The binder, an antibody Fv, covers a surface of strands, flanking helices and loops on a bacterial polymerase beta nucleotidyltransferase domain-containing protein, where hydrophobic side chains lie among charged ones.

Target: MQIRERDLKILQAIFSRFASVRRVLLFGSRATGTARRASDIDLAVVAPEMSPSEWTELAEQVEESSIIYRIDLVRLDTLPEGTLKEYILREGIPIYQAGES

Starting design: VH: DVQLQESGPSLVKPSQTLSLTCSVTGDTSNFFFWSWIRKFPGNRLEYMGYVDITGSANYNPSLKSRISITRDTSKNQYYLDLNSVTTEDTATYYCANSNGEYWGQGTLVTVSA VL: DIVLTQSPATLSVTPGNSVSLSCRASQSVDDSLHWYQQKSHESPRLLIKYASILLSGIPSRFRGRGRGTRFRLSINSVETEDFGMYFCQQIWKFPYTFGGGTKLEIK

The two are predicted to dock like this:
Amino acid sequence: MQIRERDLKILQAIFSRFASVRRVLLFGSRATGTARRASDIDLAVVAPEMSPSEWTELAEQVEESSIIYRIDLVRLDTLPEGTLKEYILREGIPIYQAGES
Amino acid sequence: DVQLQESGPSLVKPSQTLSLTCSVTGDTSNFFFWSWIRKFPGNRLEYMGYVDITGSANYNPSLKSRISITRDTSKNQYYLDLNSVTTEDTATYYCANSNGEYWGQGTLVTVSA
Amino acid sequence: DIVLTQSPATLSVTPGNSVSLSCRASQSVDDSLHWYQQKSHESPRLLIKYASILLSGIPSRFRGRGRGTRFRLSINSVETEDFGMYFCQQIWKFPYTFGGGTKLEIK
Repeated sequence: MQIRERDLKILQAIFSRFASVRRVLLFGSRATGTARRASDIDLAVVAPEMSPSEWTELAEQVEESSIIYRIDLVRLDTLPEGTLKEYILREGIPIYQAGES
Repeated sequence: DVQLQESGPSLVKPSQTLSLTCSVTGDTSNFFFWSWIRKFPGNRLEYMGYVDITGSANYNPSLKSRISITRDTSKNQYYLDLNSVTTEDTATYYCANSNGEYWGQGTLVTVSA
Repeated sequence: DIVLTQSPATLSVTPGNSVSLSCRASQSVDDSLHWYQQKSHESPRLLIKYASILLSGIPSRFRGRGRGTRFRLSINSVETEDFGMYFCQQIWKFPYTFGGGTKLEIK
């Protein structure tokens, strides 16, 4: 299981509080199917208009959530062009997309 | 591997509801969204909407009062209902996965009296 | 809605020559733009995601470039199997709109 439905609902609820979040991609071992059950959840957040204070607040809400796995957040729009960003774009799987608001 | 296949009627009368099914086979562990897209005569593509694995859906505003996209996880199927159709809804309808990497074959639906 | 304008509408080319197809967005979509090929009687086939990431199994003669509002798809040394329709799609802002397409046809 890549992400439990329960955990996905929690994450989507958190992300939906931030209008500046456009998309979130799952990457890393959970995206490639090589994860152990205790593996970290690696998430890349696309939020080019998000302020630093909003980012901190998002990270705090994710950290304080009831999700038992460690969640590593990367802000994709601030990553330099290069191997990591290309990897995330190539292998990443969308798990959240901002709806019409 | 993953395969998607649309099924449903090929002819629908105006004012009726168009109902289509997308049946998915193969490993869907990386599928978080199921989309419906249609192609009109003249090669214009329209993104209709999607449903995610939690059952939440998002619809193109041009269709929002007429469209419903739902899923049945036990059957690995997802559904399109489009209400109150007119001849302008004549199109080839496709289902696709979240990355756009897998598409069904498409099904032509004609709306005609 | 973000409008994608593809040009030219039709592009006639002799096999072996190289071509470039244009997609212009009405507002910035950063790199969130995909390219599809659709041959007659087939479903769309994803060629390039995120402006420049070539999918596995797509020939290296296909190349995507661009960011913001201006994007191009290049095909070096067009082969007979490349003829058909090409569409761009933005995935920046819902609804995820498509361009009107470019028809690539034999000269």

Every structure and outcome here is a computed estimate, presumably sensible but never measured. Binder residues are marked VH or VL and numbered sequentially along each chain; unmarked residues are the target's.

## Trial 1

Problem: VH Ser29 grazes Gln2, VH Tyr59 has no stable contact, and VL Lys49 lies against Arg90, hydrogen-bonding its backbone. What does VH S29E + VH Y59W + VL K49R do?

Solution: It greatly underperforms in silico. No reliable binding pose emerges, so contacts cannot identify the cause.

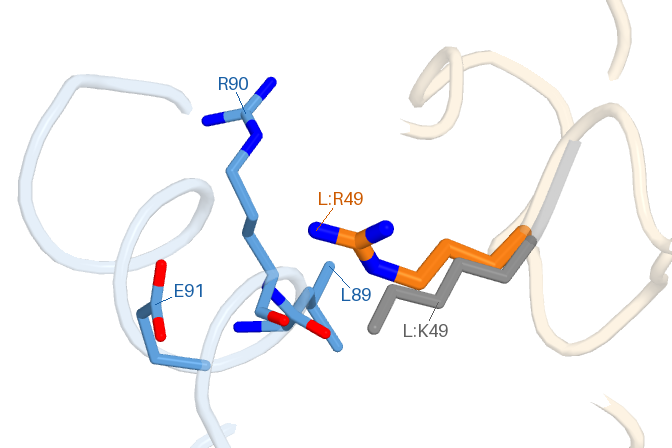
VL K49R overlaid on the parent pose near Arg90, with the old side chain gray, the new orange and target residues blue. These views use one predicted model apiece and draw its polar contacts as dashes; the text follows the consensus of the predictions, so the two can differ.

## Trial 2

Problem: In CDR-L2, VL Tyr50 rests on Leu89 and VL Ile53 on Arg90. How does VL Y50F + VL I53Y fare?

Solution: The predicted loss is large, and placement becomes uncertain. The missing hydroxyl or the added bulk could be responsible.

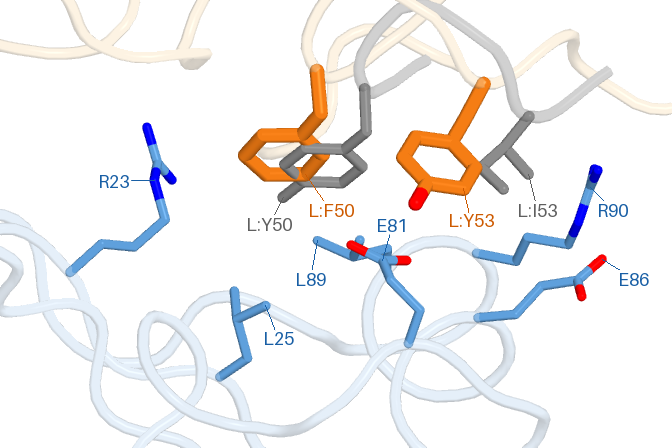
VL Y50F + VL I53Y beside Glu86, Leu89 and Arg90.

## Trial 3

Problem: VH Tyr50 hydrogen-bonds the Gln97 backbone, VH Thr54 touches Leu8 and Lys9, and the VL Ile91 backbone bonds to Arg23. What follows from VH Y50I + VH T54D + VL I91S?

Solution: This is predicted to diminish binding sharply, leaving no dependable pose. Smaller side chains may sacrifice packing, and aspartate may suit hydrophobic Leu8 poorly.

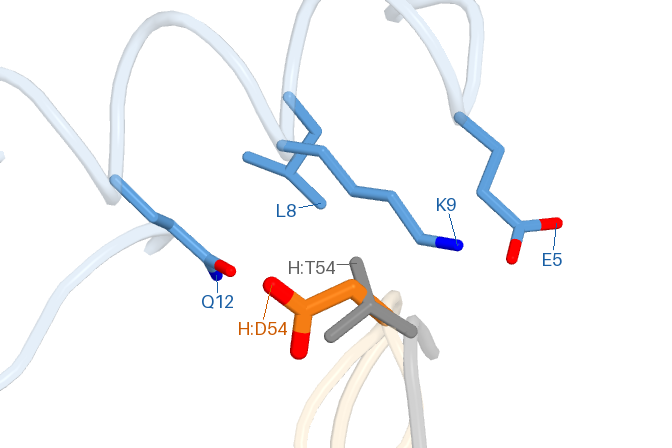
VH T54D overlaid on the parent pose near Leu8 and Lys9.

## Trial 4

Problem: VH Asn30 hydrogen-bonds Gln2 and touches Ile93, VL Tyr50 meets Leu89, and VL Tyr96 bonds to Arg23 and touches Gln97. What about VH N30T + VL Y50S + VL Y96I?

Solution: It underperforms in silico. VH Thr30 keeps Ile93 and VL Ser50 keeps Leu89, but both hydrogen bonds vanish and VL Ile96 disengages. New packing between VH Tyr50 and Gln97 apparently cannot compensate.

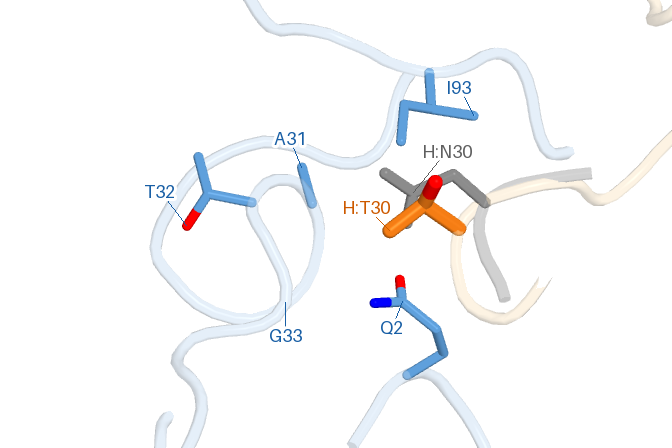
VH N30T near Gln2 and Ile93.

## Trial 5

Problem: Framework residue VL Lys49 holds Arg90, while VL Ile91 in CDR-L3 holds Arg23. How does VL K49G + VL I91Y compare?

Solution: A large predicted loss results, without a trustworthy complex. Glycine removes the side chain reaching Arg90, and tyrosine may crowd Arg23.

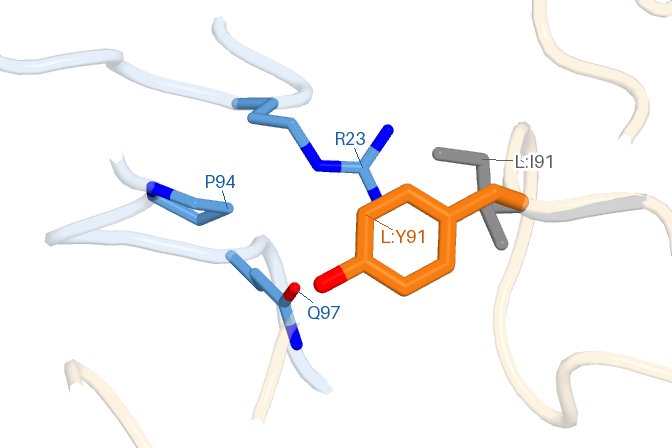
VL I91Y overlaid on the parent pose near Arg23 and Gln97.

## Trial 6

Problem: VH Ser56 in CDR-H2 lacks a steady partner; VL Trp92 in CDR-L3 leans on Arg22 and Pro48. What does VH S56N + VL W92Y do?

Solution: It outperforms in silico and becomes the parent sequence. VL Tyr92 keeps both contacts and VH Asn56 brushes Gln12, while the VH Asn30 bond to Gln2 and the VH Arg71 salt bridge to Glu5 disappear. These contacts do not explain the gain.

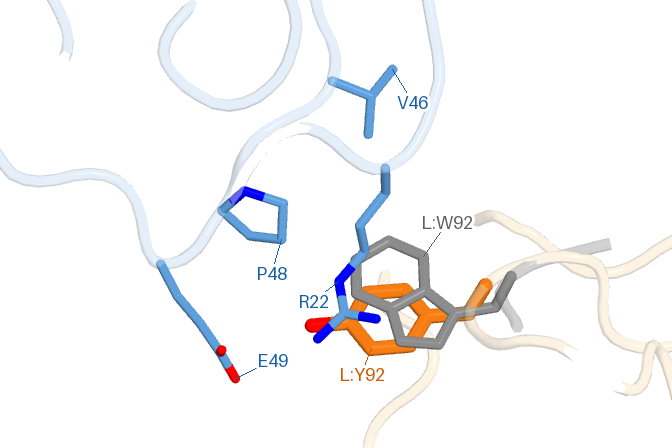
VL W92Y beside Arg22 and Pro48.

## Trial 7

Problem: VH Phe32 in CDR-H1 nestles against Leu8, Ile93 and Ile95, and VH Ile53 also touches Leu8. How does VH F32L + VH I53L fare?

Solution: Predicted binding falls steeply, and no convincing pose remains. Both substitutions are hydrophobic, which suggests that shape also matters on this patch.

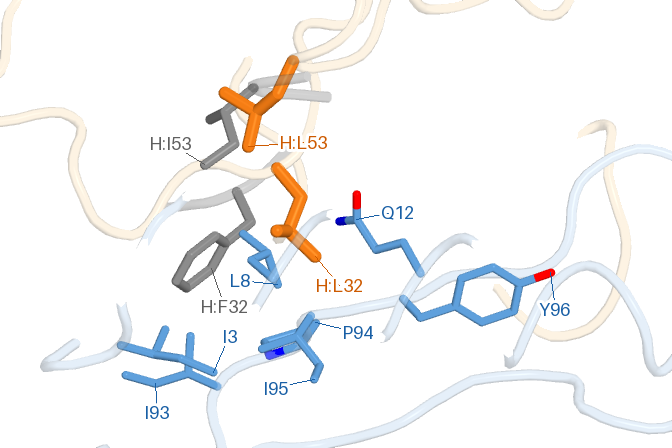
VH F32L + VH I53L near Leu8, Ile93 and Ile95.

## Trial 8

Problem: VH Phe33 lies along Pro94 through Gln97, VH Ile53 meets Leu8, and VL Tyr96 engages Arg23 and Gln97. What follows from VH F33N + VH I53D + VL Y96F?

Solution: The variant badly underperforms in silico and cannot be placed reliably. Making two hydrophobic contacts polar is a plausible cause.

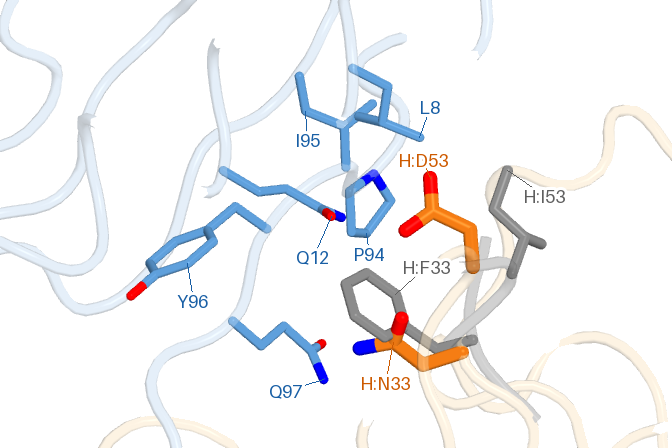
VH F33N + VH I53D overlaid on the parent pose near Leu8, Pro94 and Ile95.

## Trial 9

Problem: VH Ser98 in CDR-H3 skims Pro94 and Gln97, VL Asp31 skims Lys85 and Leu89, and VL Tyr96 bonds to Arg23. What about VH S98G + VL D31Q + VL Y96F?

Solution: The predicted loss is severe, with no settled pose to explain it. Added loop flexibility from glycine is one possibility.

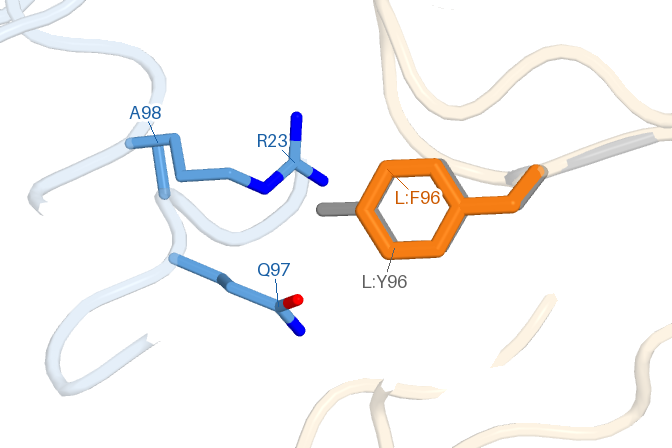
VL Y96F overlaid on the parent pose near Arg23 and Gln97.

## Trial 10

Problem: VL Asp31 just reaches Lys85 and Leu89, and VL Lys49 bonds to the Arg90 backbone. How does VL D31Y + VL K49G compare?

Solution: The pair is predicted to diminish binding greatly, leaving the pose doubtful. Every replacement of VL Lys49 has fared similarly, suggesting that its hold on Arg90 matters, though it never changes alone.

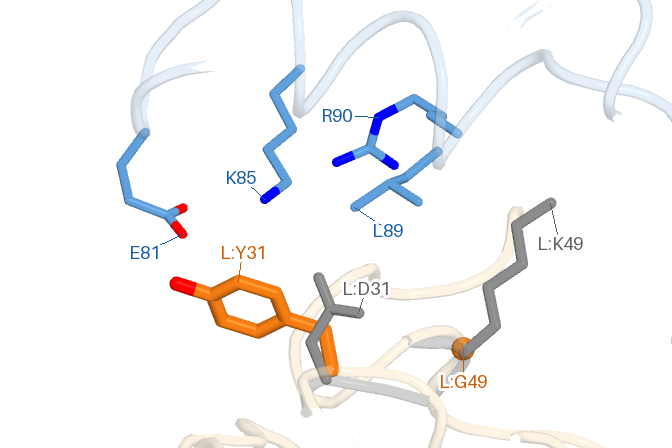
VL D31Y + VL K49G overlaid on the parent pose near Lys85, Leu89 and Arg90.

## Trial 11

Problem: VH Ser98 grazes Pro94 and Gln97, VL Ile53 touches Arg90, and VL Ile91 touches Arg23. What does VH S98Y + VL I53R + VL I91D do?

Solution: It underperforms heavily in silico, with no credible arrangement. Crowding at Pro94, repulsion from Arg90 or lost packing against Arg23 could each contribute.

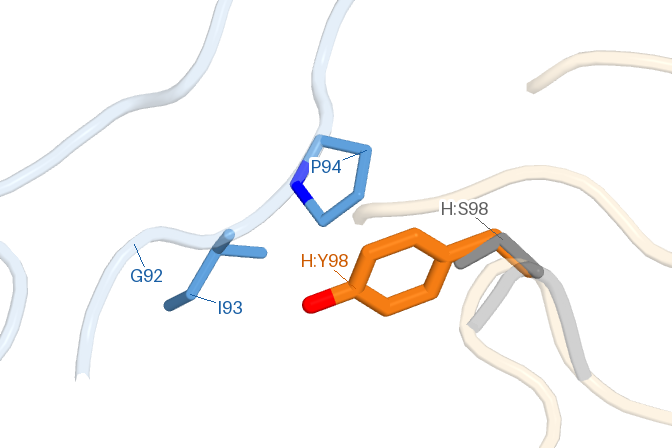
VH S98Y overlaid on the parent pose near Gly92, Ile93 and Pro94.

## Trial 12

Problem: VL Ile53 rests on Arg90, while VL Tyr96 engages Arg23 and Gln97. How does VL I53L + VL Y96M fare?

Solution: Predicted binding is about unchanged, so the parent sequence stays. VL Leu53 spans Glu86, Leu89 and Arg90, but VL Met96 has no lasting contact. Elsewhere, VH Tyr50 packs against Gln97 and VH Arg71 regains Glu5, so gains may offset losses.

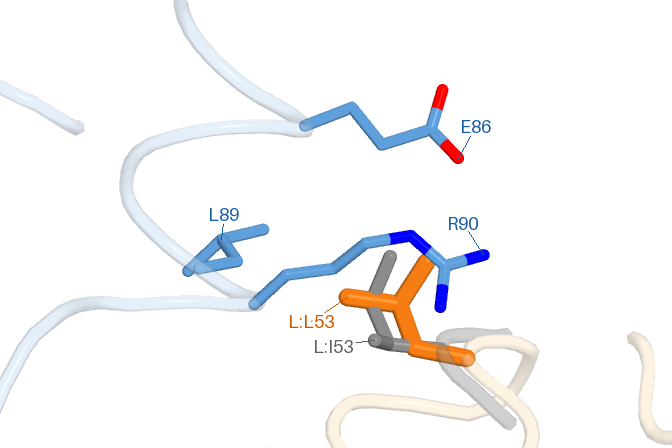
VL I53L beside Glu86, Leu89 and Arg90.

## Trial 13

Problem: VH Asn30 touches Ile93, VH Asp52 scarcely reaches Gln12, and VL Ser32 in CDR-L1 has no stable partner. What follows from VH N30R + VH D52H + VL S32D?

Solution: This is predicted to boost binding and becomes the parent sequence. VH Arg30 hydrogen-bonds the Ala31 backbone and touches Thr32. VH His52 meets Leu8 and bonds to Gln12 and the Ile95 backbone, while VL Asp32 forms salt bridges with Arg22 and Arg23.

Charge pairing and new hydrogen bonds probably outweigh losses elsewhere, including the VL Arg67 bridge to Glu81. No substitution can be credited alone.

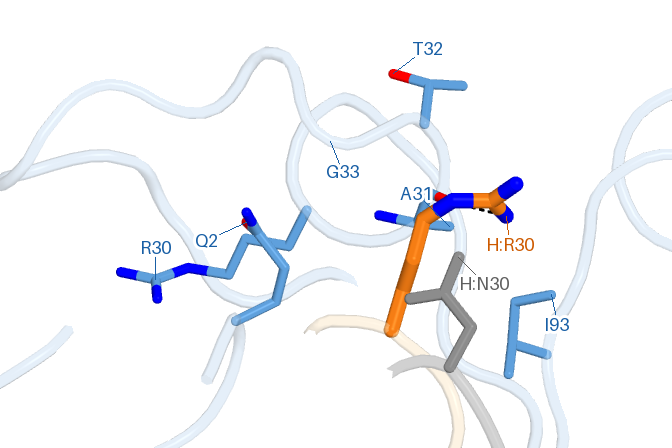
VH N30R near Ala31, Thr32 and Ile93.

## Trial 14

Problem: VH Phe32 now contacts Ile3, Leu8, Leu26, Ile93 and Ile95. The VL Leu54 backbone bonds to Arg90, and VL Tyr96 to Gln97. What about VH F32G + VL L54K + VL Y96F?

Solution: It brings a large predicted loss. VH Gly32 only grazes the target, VL Lys54 releases Arg90, and VL Phe96 touches Gln97 without bonding. Uncovering the hydrophobic patch probably contributes, and neighbouring VH contacts also disappear.

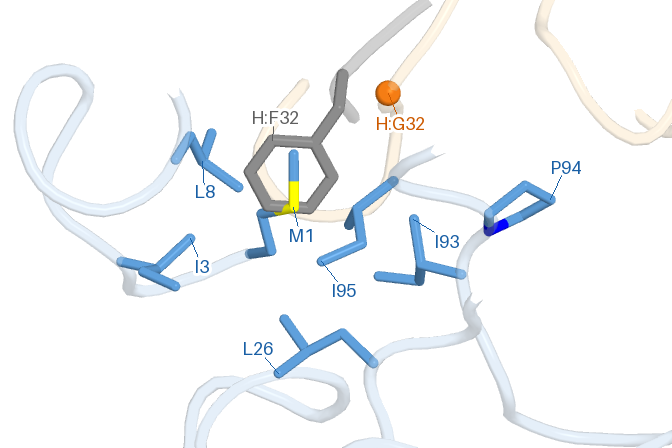
VH F32G near Ile3, Leu8, Leu26, Ile93 and Ile95.

## Trial 15

Problem: Neither VL Asp31 nor VL Lys93 steadily contacts the target in the parent sequence. How does VL D31I + VL K93R compare?

Solution: It roughly ties in silico and is not kept. VL Ile31 reaches Leu89 and VL Arg67 regains Glu81. However, VL Arg93 puts positive charge beside Arg22, which loses its bridges to VL Asp30 and VL Asp32, plausibly cancelling the benefit.

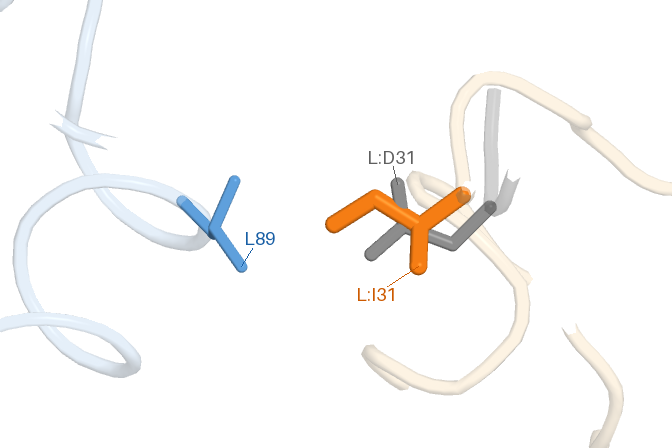
VL D31I beside Leu89.

## What the target wants

The best design comes from trial 13 and far outperforms the start in silico. It carries VH N30R + VH D52H + VH S56N + VL S32D + VL W92Y.

Final design: VH: DVQLQESGPSLVKPSQTLSLTCSVTGDTSRFFFWSWIRKFPGNRLEYMGYVHITGNANYNPSLKSRISITRDTSKNQYYLDLNSVTTEDTATYYCANSNGEYWGQGTLVTVSA VL: DIVLTQSPATLSVTPGNSVSLSCRASQSVDDDLHWYQQKSHESPRLLIKYASILLSGIPSRFRGRGRGTRFRLSINSVETEDFGMYFCQQIYKFPYTFGGGTKLEIK

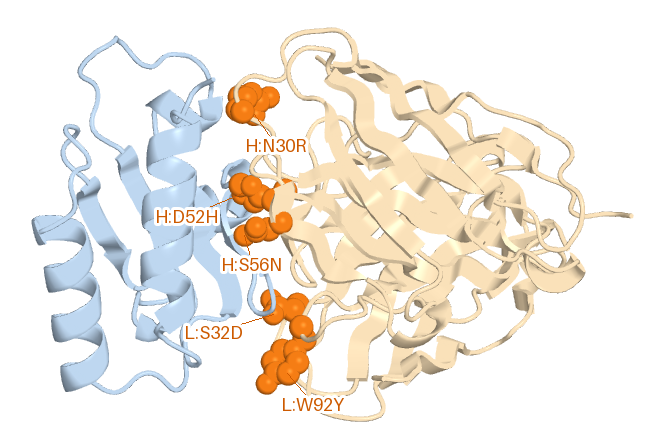
The final complex, with the target pale blue, the binder pale orange and changed side chains as orange spheres.

The predictions favor a hydrophobic centre, with aromatic VH Phe32 against Leu8, Ile93 and Ile95, VH Phe33 along the Pro94 strand, and VH Ile53 on Leu8. Around it, they favor hydrogen-bonding side chains: VH Arg30 toward Ala31, VH His52 and VH Thr54 toward Gln12, and VL Lys49 toward Arg90. Acidic VL Asp30 and VL Asp32, together with VL Tyr92, complement the basic patch of Arg22 and Arg23.

They disfavor shrinking the central side chains or making them polar, and replacing VL Lys49 or VL Ile91. Arginine beside Arg22 shows no predicted advantage. Because substitutions always come in groups, these preferences remain inferences.